Student: The target is an HTH LytTR-type domain-containing protein from Eubacteriales, with this sequence: MKITIELDENLPDDEIRIHCRRMTEELQKIQEAFASGHMETKRLVLYQGDLECYVDVLDILFFETEGTIVQVHTRDEIYETKQRLYELEEILPNQFLRVSKSTIANVAEIYSLQKSNLSTTSCAAFRNSHKQIFVSRHYSRVLKEKLVEMRMR

The starting binder is a nanobody, numbered sequentially along the chain: QVQLVETGGGLVQPGGSLRLSCTASGFFVRFHEMHWVRQAPGKGLEWLSSISKYEGKTSYADSVKGRFTISRDNAKNTLYLQMNSLQPDDTAVYFCARADRGLYRYTIVYWGQGTQVTVSS

Where do they meet?

Tutor: Every structure and change in binding here is computed, not measured. The site is mostly helices and loops. The binder's CDR1 lies against the target helix carrying Val142, Glu145 and Glu149, while CDR2 reaches target Leu97. CDR3 runs past target Pro93 and the loop from Met39 to Lys42, then along the helix carrying Gln28 and Glu32.

Student: How do G26I and F28H affect the favourability of binding?

Tutor: It is predicted to fall sharply. In CDR1, Gly26 only grazes target Met152, but Phe28 rests against target Val148, Glu149 and Met152. The mutant cannot be placed reliably. A more polar histidine may suit that greasy patch poorly, though the two mutations are not separated.

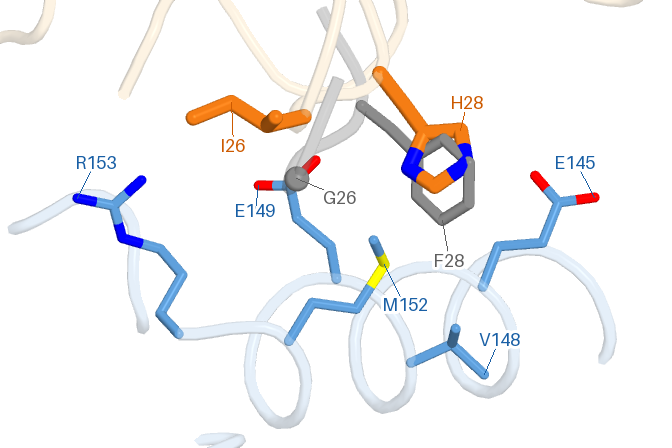
F28H and G26I near target Val148, Glu149 and Met152, with old side chains gray, new ones orange and target residues blue. Dashes in these pictures mark polar contacts in a single prediction; a bond that most other predictions lack is treated as absent in the text.

Student: Do F31T, Y54W and Y104H reduce binding?

Tutor: Yes, predicted binding drops steeply, and no dependable pose remains. Originally, binder Phe31 lies against target Leu97, Val142, Glu145, Lys146 and Glu149, binder Tyr54 meets Leu97, and binder Tyr104 covers target Met39, Thr41 and Pro93. All three CDRs change, so the blame cannot be assigned.

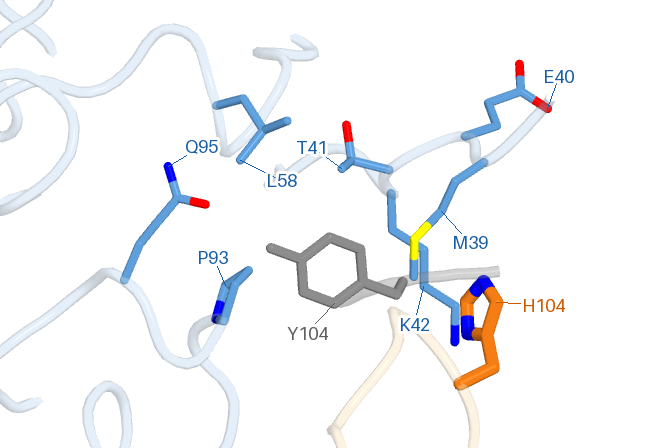
Y104H laid onto the earlier pose, near target Met39, Thr41 and Pro93.

Student: Should Y54I, Y104L and Y106L go into affinity maturation?

Tutor: They are optional: computed binding is about the same, so the start remains the running best. Binder Ile54 only brushes target Leu97, while binder Leu104 and Leu106 settle on target His38 and Ala35, respectively. Binder Arg105 loses its salt bridge to target Glu40. The new packing may offset the losses.

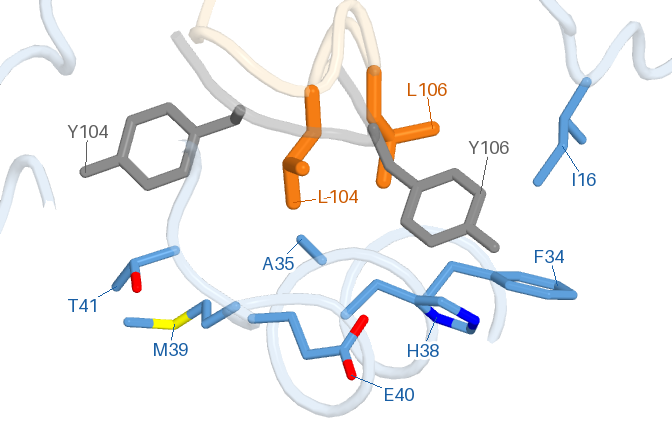
Y104L and Y106L near target Ala35, His38 and Met39.

Student: Could G26E with Y104L weaken the interaction?

Tutor: Yes, it is expected to. Binder Glu26, like the glycine, hardly reaches target Met152. Binder Leu104 keeps target Met39 but gives up Thr41 and Pro93, and binder Val109 loses a backbone hydrogen bond to target Gln31. Reduced packing, here without Leu106 to compensate, is a plausible cause.

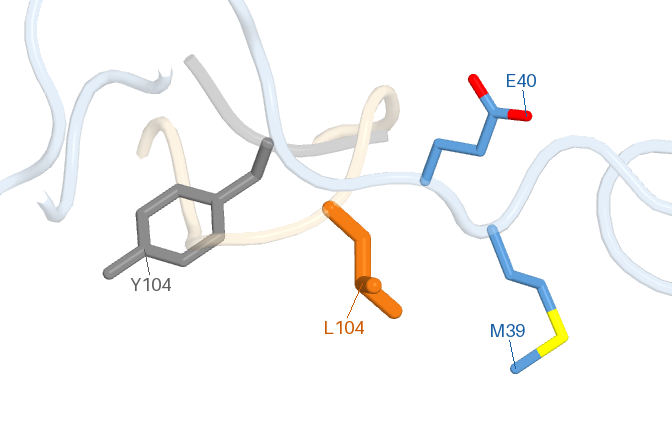
Y104L near target Met39 and Glu40, with the old binder laid onto the new pose.

Student: H32Y with V109E: good idea or bad idea for binding?

Tutor: Bad idea; modelled binding falls a long way, with no trustworthy pose. Beforehand, binder His32 hydrogen-bonds to target Glu149, and the backbone of binder Val109 to target Gln28 and Gln31. A glutamate might be repelled by that helix's acidic residues, but either mutation could be responsible.

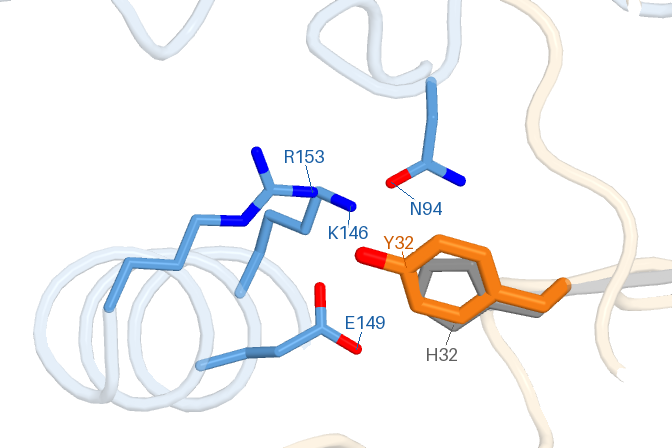
H32Y laid onto the earlier pose, near target Asn94, Glu149 and Arg153.

Student: How do H32Y and Y104G affect the favourability of binding?

Tutor: It goes down in the prediction. Binder Tyr32 keeps the hydrogen bond to target Glu149, adds one to Arg153 and leans on Asn94, although binder Phe31 slips off Glu149. Gly104 has no side chain to cover target Met39, Thr41 and Pro93, which probably outweighs those gains.

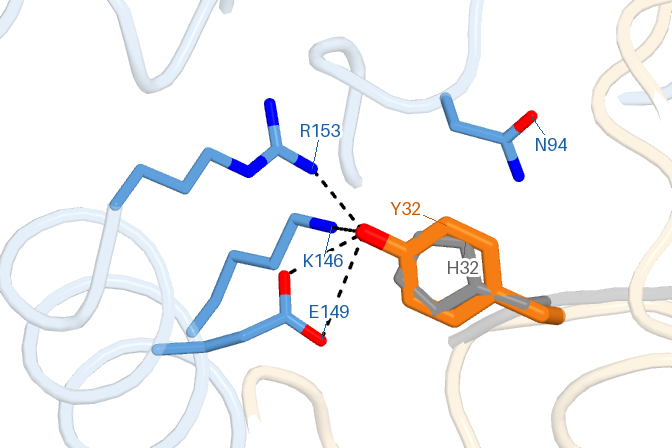
H32Y beside target Asn94, Glu149 and Arg153.

Student: Do Y54R and L103F reduce binding?

Tutor: No, predicted binding holds, though neither is carried forward. Binder Arg54 still lies against target Leu97. In CDR3, Phe103 keeps the backbone hydrogen bond to target Lys42 but loses the one to Ile91. It retains target Pro93 and trades leucine's other packing for Leu58, suggesting some latitude in hydrophobic shape.

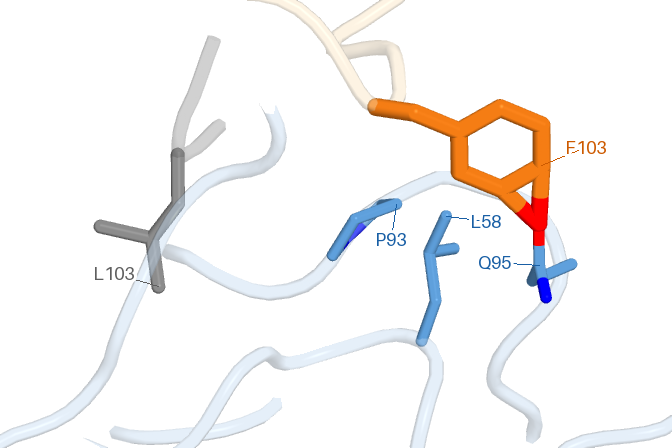
L103F near target Leu58, Pro93 and Gln95, with the old binder laid onto the new pose.

Student: Should Y54L and R105Y go into affinity maturation?

Tutor: Yes; they boost computed binding, and this mutant becomes the running best. Binder Tyr105 gives up arginine's salt bridge and backbone hydrogen bond with target Glu40 and rests on Lys42, whose long aliphatic stem can suit a ring. Binder Leu54 only skims target Leu97 and Val142. These contacts do not readily explain the gain.

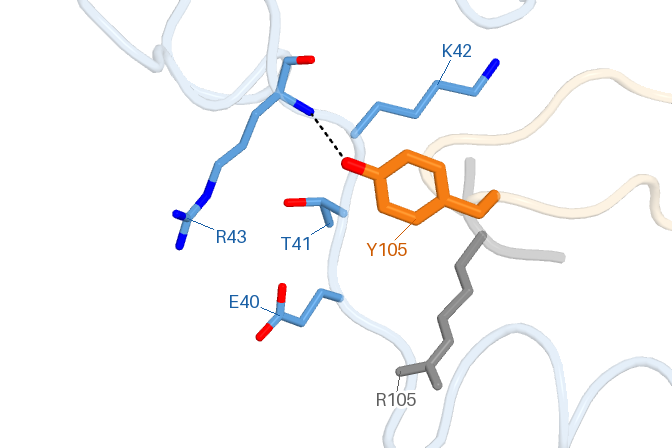
R105Y beside target Glu40, Thr41, Lys42 and Arg43.

Student: Could F31V weaken the interaction?

Tutor: Yes, it is predicted to weaken it severely, leaving no reliable pose. Binder Phe31 spreads across target Val142, Glu145, Lys146 and Glu149. Valine is also hydrophobic, so this single mutation suggests that the ring's size and shape matter.

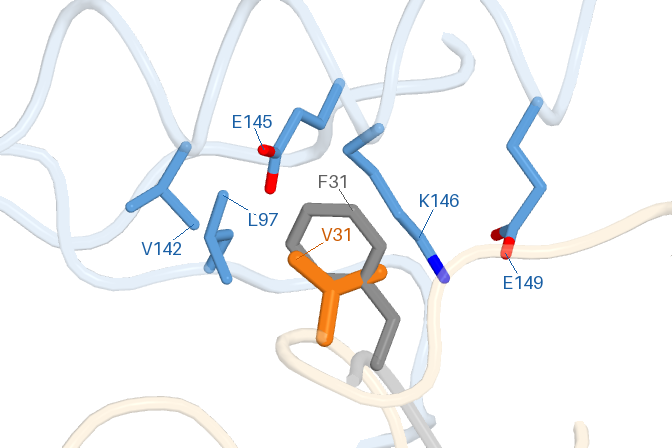
F31V near target Val142, Glu145, Lys146 and Glu149.

Student: F31R with V109S: good idea or bad idea?

Tutor: Bad idea; expected binding plunges, and the mutant's placement is uncertain. Arginine is long, but puts a flexible, charged chain where the binder's ring meets target Val142 and Lys146. Binder Val109 has a backbone hydrogen bond to target Gln31, and the effect of serine there cannot be separated.

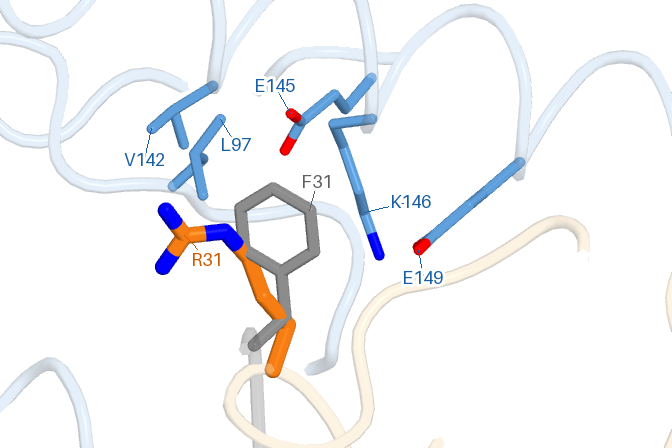
F31R near target Leu97, Val142 and Lys146.

Student: How do Y104I and Y105F affect the favourability of binding?

Tutor: It is computed to go down. Binder Ile104 leaves target Met39 and Thr41, and both it and Phe105 merely graze target Lys42. Binder Tyr110 also loses its hydrogen bond to target Glu32. The paired tyrosines seem to seat CDR3 better, though their shares are unknown.

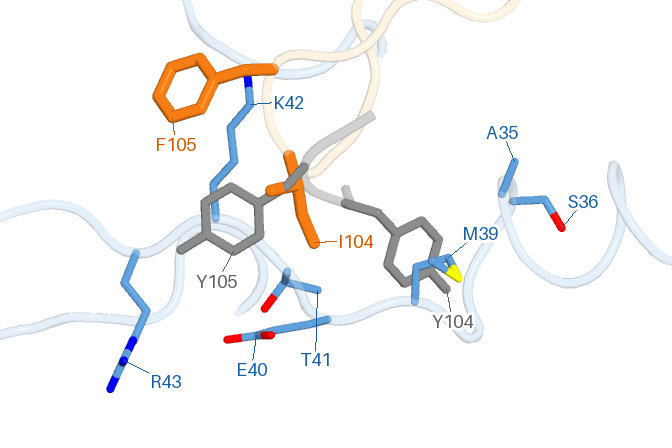
Y104I and Y105F near target Met39, Thr41 and Lys42.

Student: Do L54Y and V109K reduce binding?

Tutor: Yes, greatly in the prediction, and no credible pose emerges. Binder Leu54 has only light contact with target Leu97 and Val142, and tyrosine simply restores the starting residue. Suspicion therefore falls on Lys109, a charge where the binder's backbone meets target Gln31, but that is an inference.

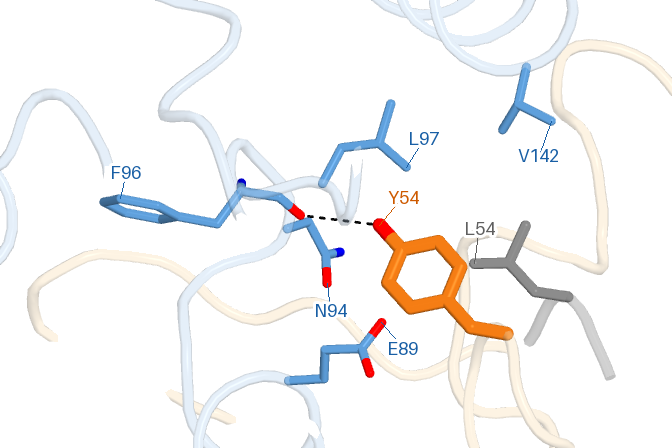
L54Y near target Asn94, Leu97 and Val142.

Student: Should Y106S go into affinity maturation?

Tutor: Yes; it improves modelled binding and joins the running best. Binder Tyr106 lies on target Met39, whereas serine makes no lasting contact. Elsewhere, binder Arg101 gains contacts with target Leu92 and Asn94, and binder Leu103 with target Arg43, while binder Tyr104, Ile108 and Val109 lose contacts. Removing the ring may let CDR3 resettle.

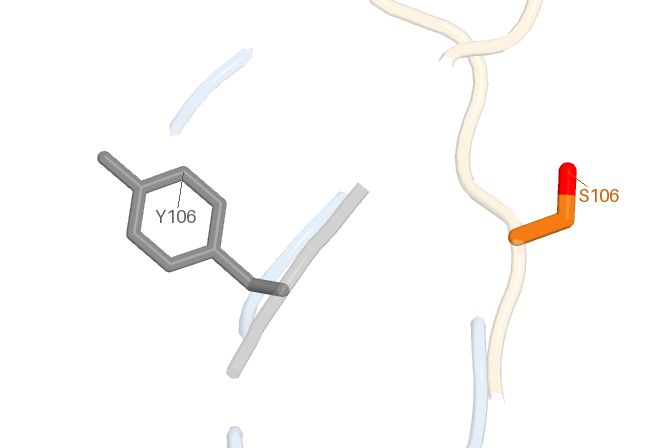
Y106S with the old binder laid onto the new pose and no target residue close enough to draw.

Student: Could R30I, H32Y and V109Y weaken the interaction?

Tutor: Unlikely; they are predicted to strengthen it, and all three enter the running best. Binder Ile30 drops arginine's salt bridge to target Glu145. Binder Tyr32 keeps target Glu149 and adds Asn94, while the backbone of binder Tyr109 hydrogen-bonds to target Gln31. The pose shifts, adding hydrogen bonds from binder Asp100 and Leu103 to target Asn94 and Lys42, respectively, while binder Phe31 loses some contact. No single mutation can take the credit.

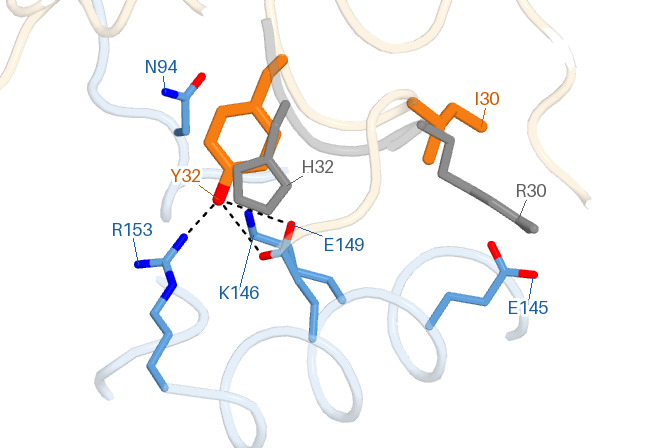
H32Y and R30I near target Asn94, Glu145 and Glu149.

Student: Y110L: good idea or bad idea for binding?

Tutor: Bad idea; predicted binding drops heavily. At the end of CDR3, Tyr110 both rests on target Glu32 and hydrogen-bonds to it. Leucine does neither and only brushes target Gln28. New hydrogen bonds from binder Phe31 and Arg101 apparently cannot make up for this and for losses elsewhere, including binder Asp100's bond to target Asn94.

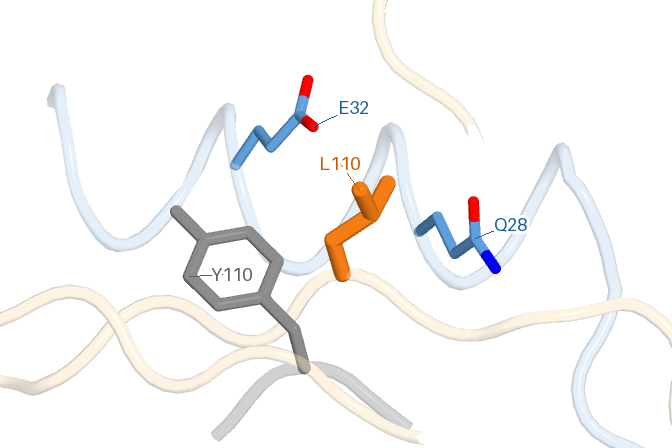
Y110L beside target Gln28 and Glu32.

Student: Which design comes out best overall?

Tutor: The one carrying R30I, H32Y, Y54L, R105Y, Y106S and V109Y. It is predicted to bind far better than the start, with a confidently modelled interface. Its sequence is: QVQLVETGGGLVQPGGSLRLSCTASGFFVIFYEMHWVRQAPGKGLEWLSSISKLEGKTSYADSVKGRFTISRDNAKNTLYLQMNSLQPDDTAVYFCARADRGLYYSTIYYWGQGTQVTVSS

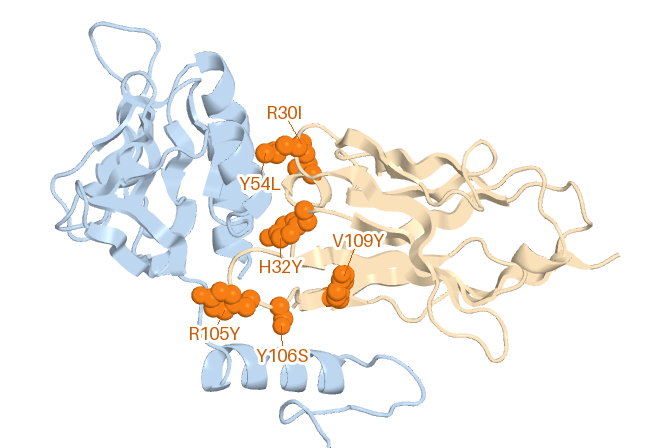
The final complex, with the target pale blue, the binder pale orange and side chains that differ from the start as orange spheres.

Student: So what does this target want from a binder?

Tutor: The predictions favor aromatic side chains against its helices. The clearest cases are binder Phe31, on target Val142, Glu145 and Lys146, and binder Tyr110, offering a ring and a hydrogen bond to target Glu32. With less certainty, since their mutations come in combinations, they favor binder Phe28 on target Val148 and Met152, and binder Tyr32 by target Asn94 and Glu149.

Along the target loop from Met39 to Lys42, they favor a hydrophobic binder residue at 103 whose backbone pairs with Lys42, tyrosines at 104 and 105, and a small serine at 106. Binder position 54 appears tolerant, and the starting salt bridges from positions 30 and 105 seem dispensable.

They argue against removing the rings at binder positions 31 and 110 and, more tentatively, against histidine at 28, shrinking 104, or placing either charge at 109.